The surface this nanobody covered on a Pseudomonadota arsenate reductase ran across two helices, one near each end of the chain, and the neighboring loops. It mixed charged side chains with small hydrophobic patches. Every structure and effect described here came from a prediction of how well the two proteins fit together, and nothing was measured.

Target sequence: MSQKVRVYHNPGCSKCRLTMEILDDKGVDTSVIEYLNTPPNHDELNEMLDLLGVEPREIMRKHEAPYRENGLDDPGLSREQLIQAMIEHPILMERPIIINGNKATIGRPPEKVLDIL

Starting nanobody: QVQLQESGGGLVQPGGSLRLSCAASGSTFSNLYMGWYRQDPGKGRELVALISSSGGTFYAGSVKGRFTISRDNAKNTVYLEMSSLKPEDTAVYYCNASLRSHGAYDEEFWGQGTQVTVSS

Modelled complex:
């Protein structure tokens, strides 16, 4: 029974491209989500964070302008507020994020994907 | 702080074989994602092979079937077995390591390189 591996992807990112090369080499069937165009919803981000075993800031690109502009370093912000910020400003999301069933990883470095296949 | 030391380079004739070694120190080796890259003078570093912390492998198309990357966690060492060597494999070979993390990657380490020369 095949289940597509989901890849939250930015084609302008070299780590995303190498991650896709690795997956193609292994014959993995993928579902590519260009998250800048089609941002994940609240349930998808919660699933992602739970599978990765991380807090929201661990998958946020803190150098991006929306991070400072929305005061996202404030320790008083809730998990839900940080998730909402990523939905509203998907540039904040780290990439690539790869989900294979109940396993997930961030492809940085890209060969991390080999550990969840 | 991870330190990497390559060895095993040298001069070899076309069709020959070499084994490169990369000894790692300063962190738990099983947490490292490792690879080999190579560089001609005046060019950028080219990916050769990758090995994940659990032993999964990936090879550049130009070396697939001729090179094998492996790791020995007891010796804290990654190897590159090179066979059927060609003149175009001549380069400085660099070992690379990244720390395993739950989140985003944050540290990358490089060795000093070892020269491989393939010529008659």
């Amino acid at each position: 029974m095949s289940q597509k591996v989901r890849v939250y992807h930015n084609p302008g990112c070299s780590k995303c491209r190498l991650t896709m090369e690795i997956l193609d080499d292994k014959g993995v069937d993928t579902s590519v989500i260009e998250y800048l165009n089609t941002p994940p919803n609240h349930d998808e981000l919660n699933e992602m964070l739970d599978l990765l075993g991380v807090e929201p800031r661990e998958i946020m690109r803190k150098h991006e302008a929306p991070y400072r502009e929305n005061g996202l370093d404030d320790p008083g912000l809730s998990r839900e507020q940080l998730i909402q910020a990523m939905i509203e400003h998907p540039i904040l999301m780290e990439r690539p994020i790869i989900i294979n069933g109940n396993k997930a990883t961030i492809g940085r470095p890209p060969e991390k994907v080999l550990d969840i296949l | 702080q991870v330190q990497l030391q390559e060895s095993g380079g040298g001069l070899v004739q076309p069709g020959g074989s070499l084994r490169l070694s990369c000894a790692a120190s300063g962190s738990t080796f099983s947490n490292l994602y490792m690879g080999w890259y190579r560089q001609d003078p005046g060019k950028g570093r080219e990916l050769v092979a990758l090995i994940s912390s659990s032993g999964g492998t990936f090879y550049a198309g130009s070396v697939k079937g001729r090179f094998t990357i492996s790791r020995d966690n007891a010796k804290n060492t990654v190897y590159l077995e090179m066979s059927s060597l060609k003149p175009e494999d001549t380069a400085v070979y660099y070992c690379n390591a990244s720390l395993r993390s739950h989140g985003a990657y944050d540290e990358e380490f490089w060795g000093q390189g070892t020269q491989v020369t393939v010529s008659s």

Residues are numbered sequentially along each chain, without an antibody numbering scheme. At the start, the binder's CDR1 residue Y33 lay against target P109, E111, K112 and D115. It hydrogen-bonded to D115, as did S52, S53 and S54 of CDR2. Binder F58 covered target L18, E21, I22 and D25, while CDR3 reached target P109, K112 and E94. Each step was compared with the incumbent, the best design up to that point.

Step 1 made L50T and S98R, and the calculation strongly disfavored it. Binder L50 had rested against target E111 and binder S98 against target P109, but the variant had no reliable docked structure. A shorter, polar side chain at 50 may have weakened the packing, or arginine may have been too large for the serine's place.

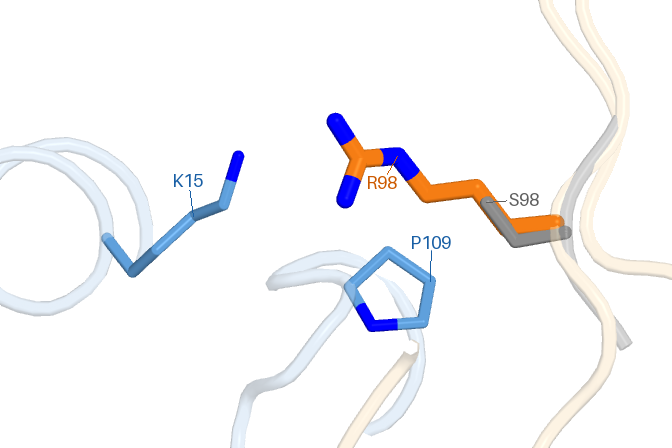
S98R, overlaid on the earlier pose near target K15 and P109, with the old side chain gray, the new one orange and target residues blue. Throughout, dashed lines are the polar contacts of just the one model drawn; the text follows the consensus of the predictions, so the two can differ.

Step 2, L50G with Y105R, was also heavily disfavored. The model could not place this binder with confidence. Glycine removed the side chain that had met target E111, whereas binder Y105 had made no consistent contact. That made a cavity at 50 a plausible cause, although the added charge could have contributed.

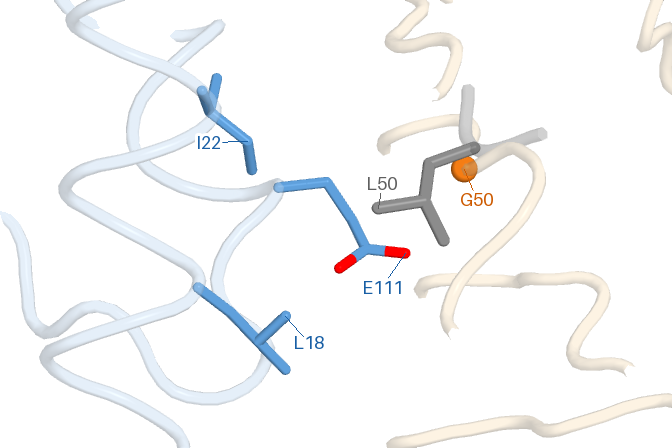
L50G beside target L18, I22 and E111.

The calculation was indifferent to A104E and Y105F in step 3. Binder A104 had touched target E94, and the glutamate lay against target K62 instead, a more suitable neighbor for an acid, though no salt bridge appeared. Position 105 still had no lasting contact, and the starting design remained the incumbent.

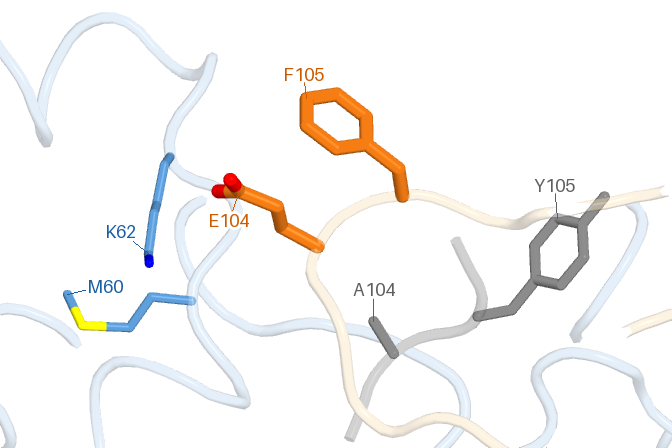
A104E and Y105F near target M60 and K62, with the old binder superposed on the new pose.

Step 4 paired Y33G with F58W and was strongly disfavored. Both of the binder's broad aromatic contacts changed at once, and no dependable pose remained. Glycine gave up the ring and hydroxyl at 33, while tryptophan may have been too bulky for the target helix bearing L18 and I22.

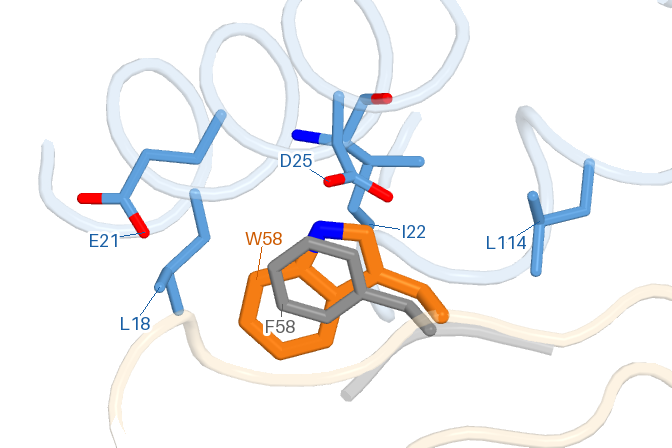
F58W with target L18, E21, I22, D25 and L114.

S53I and Y105H, in step 5, were favored by the calculation and became the incumbent. Binder S53 had hydrogen-bonded to target D115, which the isoleucine only grazed, and H105 was no more engaged than the tyrosine had been. The contacts did not explain the gain, but they showed that this particular hydrogen bond was dispensable.

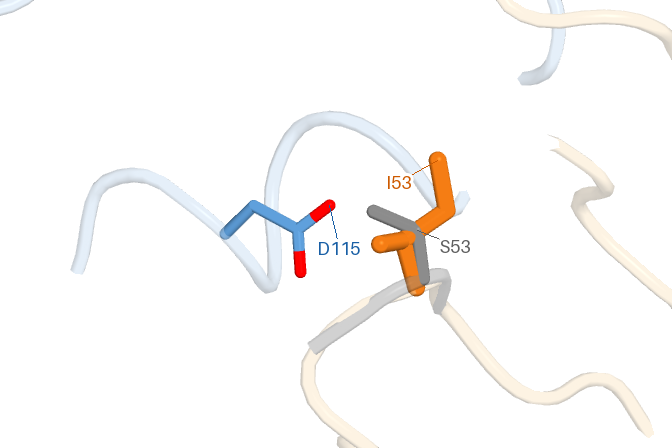
S53I next to target D115.

Step 6 tried L50V and A104S, which came out neutral. Valine kept the binder's contact with target E111, suggesting that a smaller hydrophobic residue could serve at 50. Serine kept A104's contact with target E94 and its backbone hydrogen bond to target E58, and added another bond to that backbone. With no net benefit, neither mutation was retained.

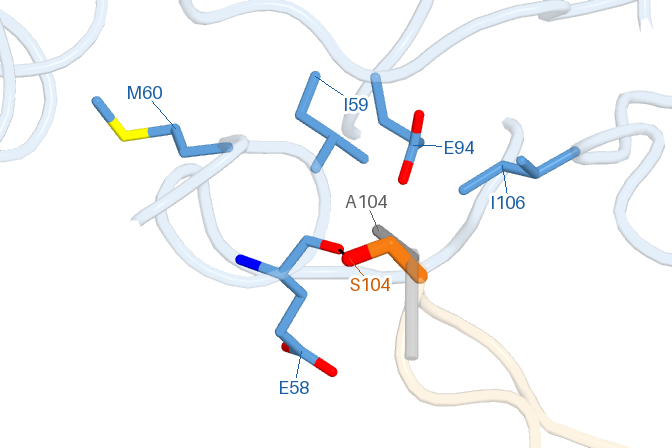
A104S among target E58, I59, M60, E94 and I106.

In step 7, Y33I with S101N was sharply disfavored. The complex became too uncertain to read contacts from. Isoleucine could not offer the tyrosine's flat ring or its hydrogen bond to target D115. Binder S101 had bonded to target K112 through its backbone, which asparagine could in principle also do, so position 33 seemed the likelier cause.

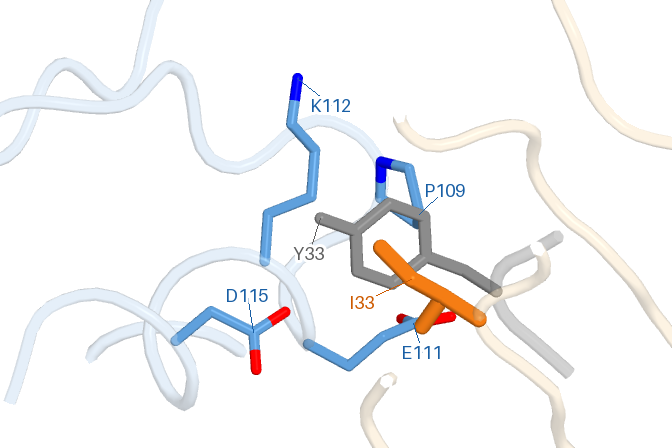
Y33I facing target P109, E111, K112 and D115.

Step 8 combined Y33F and S52D, and the calculation disfavored it by a wide margin. No credible pose emerged here either. Both original binder residues had hydrogen-bonded to target D115. Phenylalanine lacked the necessary hydroxyl, and aspartate would have put a negative charge beside that acid, so the value of the hydroxyl alone remained unknown.

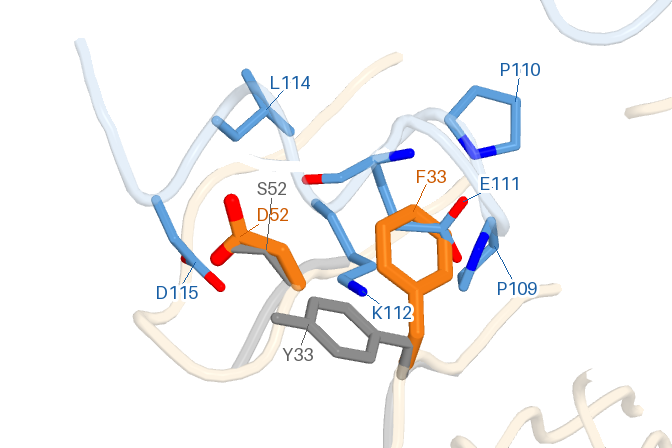
Y33F and S52D overlaid on the earlier pose, with target P109 to K112, L114 and D115.

G103P and D106Y were favored in step 9 and carried forward. Binder G103 had only skimmed target V54, E58 and I106, whereas proline sat against V54 and made a backbone hydrogen bond to target K112. Binder D106 had contacted target R108, and the tyrosine covered both R108 and P109. Meanwhile, binder S101 lost its bond to K112, and A104 lost its contacts with target E58 and E94. The added nonpolar packing, perhaps helped by a stiffer loop, apparently outweighed those losses.

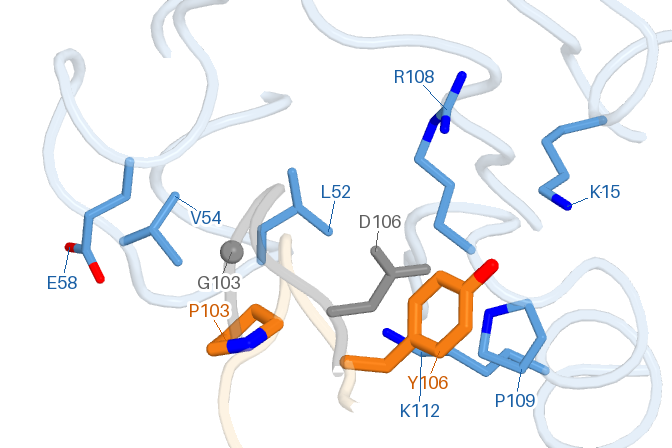
G103P and D106Y with target K15, L52, V54, E58, R108, P109 and K112.

Step 10 introduced Y33E and S52Y, a pair the calculation strongly disfavored. The binder no longer had a well-defined position. Glutamate at 33 would have faced the target acids E111 and D115, and tyrosine at 52 probably crowded the space where serine had fitted against target L114 and D115.

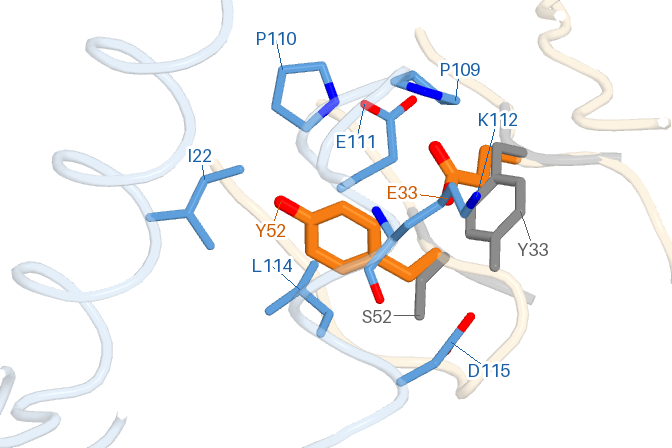
Y33E and S52Y superposed on the earlier pose, near target I22, P109 to K112, L114 and D115.

With G56Q and Y106R, step 11 was heavily disfavored. Glutamine turned a marginal contact with target L114 into a fuller one. Arginine formed a salt bridge with target E94, but it left P109 and brought its positive charge close to target R108. Binder Y33 also stopped packing against target D115, and binder S54 lost its backbone bond to it. Charge repulsion or a disturbed CDR2 could each have cost more than the new contacts gave.

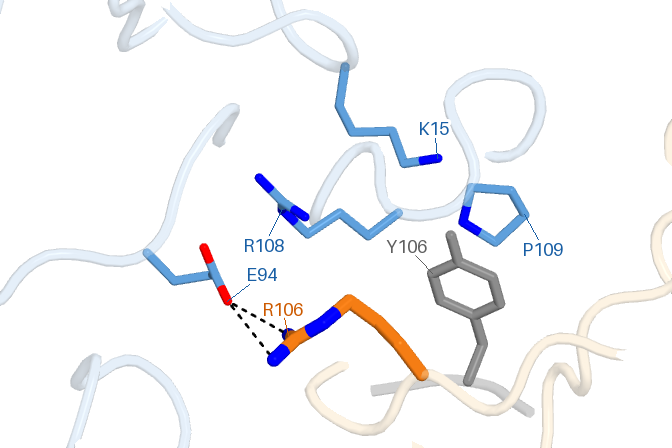
Y106R among target K15, E94, R108 and P109.

Step 12, Y33L plus S52G, was strongly disfavored too. Leucine still lay against target P109, E111 and K112 but no longer reached D115, and glycine hardly touched target L114 or D115. Binder I53 gained a backbone bond to D115 and binder R100 met target K112. These apparently could not replace the two side-chain hydrogen bonds lost from D115.

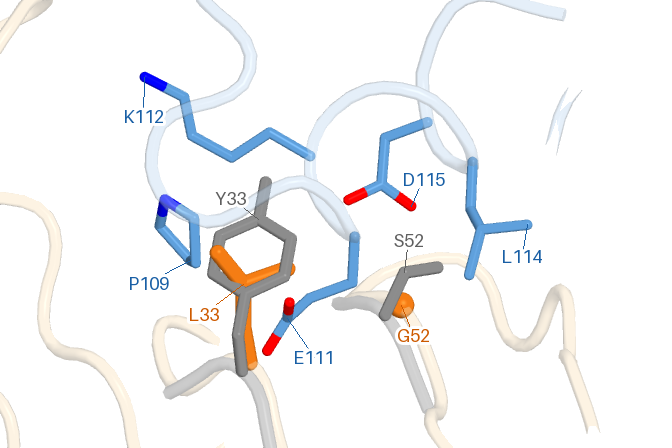
Y33L and S52G with target P109, E111, K112, L114 and D115.

The calculation markedly disfavored S54M and S98E in step 13. Methionine kept the binder's backbone bond to target D115 and lay against it, but could not make the serine's side-chain bond, and binder Y33 lost its packing there. Glutamate at 98 still touched target P109. The missing hydroxyl was one possible cause, and a charge against the nonpolar proline was another.

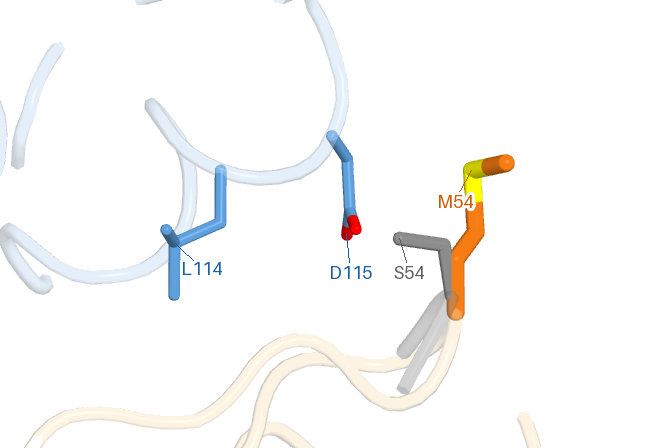
S54M beside target L114 and D115.

Step 14 made M34L and R100P, which were favored and gave a new incumbent. Binder M34 had only brushed target E111, and neither new residue held a consistent contact, nor had R100. The contact gained was between binder A104 and target I106. Any benefit was probably indirect, perhaps through proline shaping CDR3 or leucine adjusting the nanobody's core.

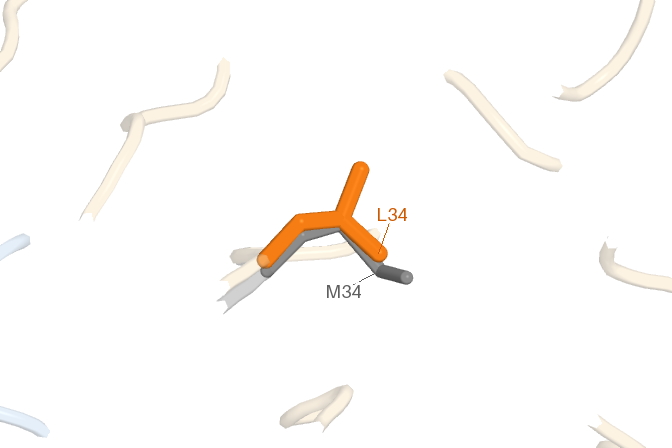
M34L, with no target residue close enough to be drawn.

Y33T and I53R, in step 15, were disfavored by the calculation. Threonine touched and hydrogen-bonded to target E111, but gave up the tyrosine's contacts with P109, K112 and D115. Arginine, despite its complementary charge, stayed as marginal to D115 as isoleucine had been. The smaller footprint at 33 was the most evident explanation.

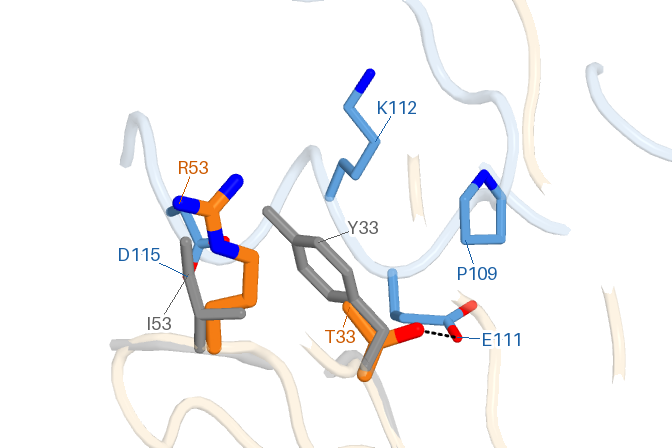
Y33T and I53R near target P109, E111, K112 and D115.

Step 16 brought T57E and Y106L and was disfavored. Binder position 57 kept its backbone bond to target K26. Leucine at 106 still covered target R108 and P109 but missed K15, which the incumbent's tyrosine had reached, and binder A104 shifted from target I106 to E94. The larger ring seemed to suit this patch better, although the glutamate's effect was not separated.

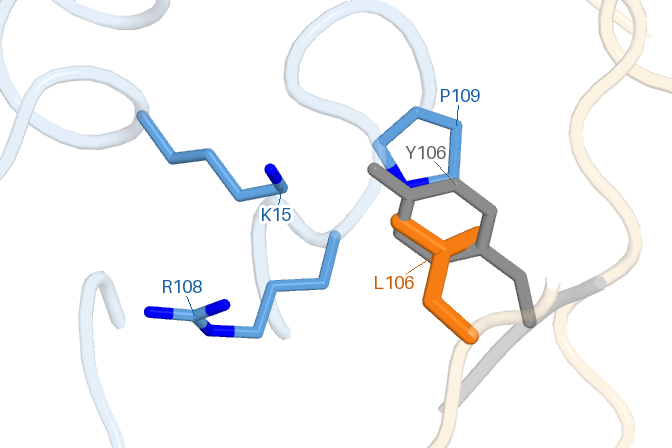
Y106L with target K15, R108 and P109.

In step 17, the calculation strongly disfavored L50Y with P103K. Tyrosine added target L18 and I22 to the existing E111 contact. Lysine kept the proline's interactions with target V54 and K112 and added a hydrogen bond to the backbone of target L52. The contacts alone did not account for the drop, though crowding at 50 or a looser, more positive loop near K112 might have.

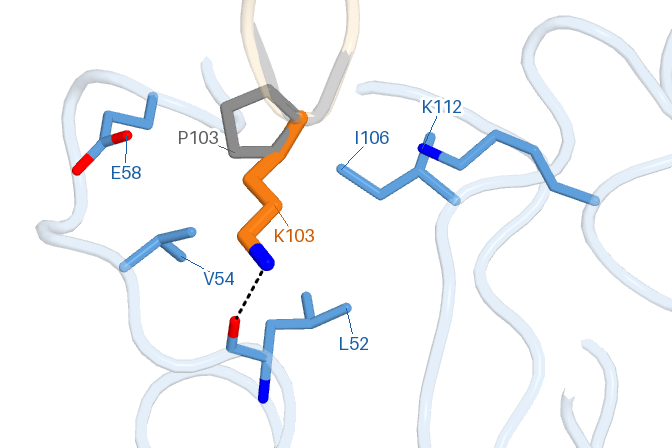
P103K among target L52, V54, E58, I106 and K112.

Step 18, I53L with P103I, was neither favored nor disfavored. Leucine made a backbone bond to target D115, which I53 had only grazed. Isoleucine at 103 kept the proline's contacts and spread onto target L52, E58 and I106. Binder H102 gained a hydrogen bond to target E58, while Y33 lost its packing on D115. Proline was evidently not essential at 103, but the incumbent stayed.

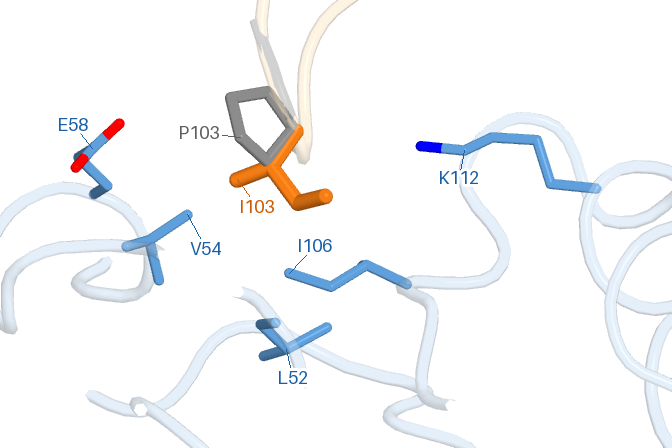
P103I with target L52, V54, E58, I106 and K112.

The best design overall was the one from step 14, carrying M34L, S53I, R100P, G103P, Y105H and D106Y. The calculation strongly favored it over the start and modelled its interface with confidence.

Final nanobody: QVQLQESGGGLVQPGGSLRLSCAASGSTFSNLYLGWYRQDPGKGRELVALISISGGTFYAGSVKGRFTISRDNAKNTVYLEMSSLKPEDTAVYYCNASLPSHPAHYEEFWGQGTQVTVSS

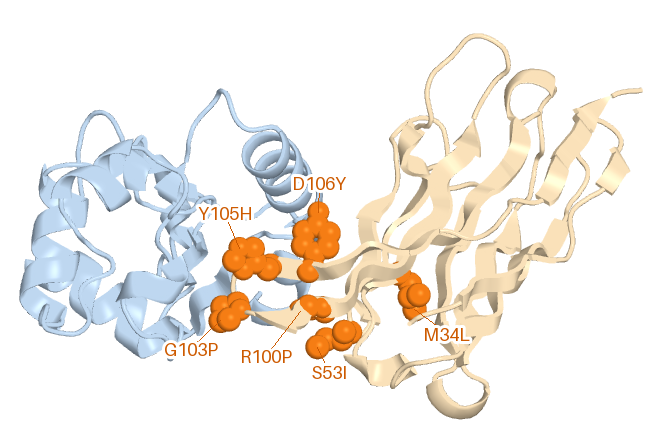
The whole final complex, with the target pale blue, the binder pale orange and side chains that differ from the start as orange spheres.

For this target, the predictions favored surrounding D115 with hydroxyls from binder Y33, S52 and S54, with the tyrosine ring also covering target P109, E111 and K112. Every variant that replaced one of those three was disfavored, although each carried a second mutation. Position 53 did not need a hydroxyl. On the other helix, the best design kept binder F58 over target L18 and I22, L47 against L18, and the salt bridge from binder K64 to target D25. Binder position 50 appeared to suit a medium aliphatic residue, leucine or valine.

In CDR3, the predictions favored a small residue at 98 against target P109, proline or isoleucine at 103 against target V54, and tyrosine at 106 across target K15, R108 and P109. Position 104 was more tolerant. With the same caution about paired mutations, they argued against acids facing target D115, positive charge beside target R108, long charged residues at 98, and either removing or greatly enlarging the side chains at binder positions 50 and 52.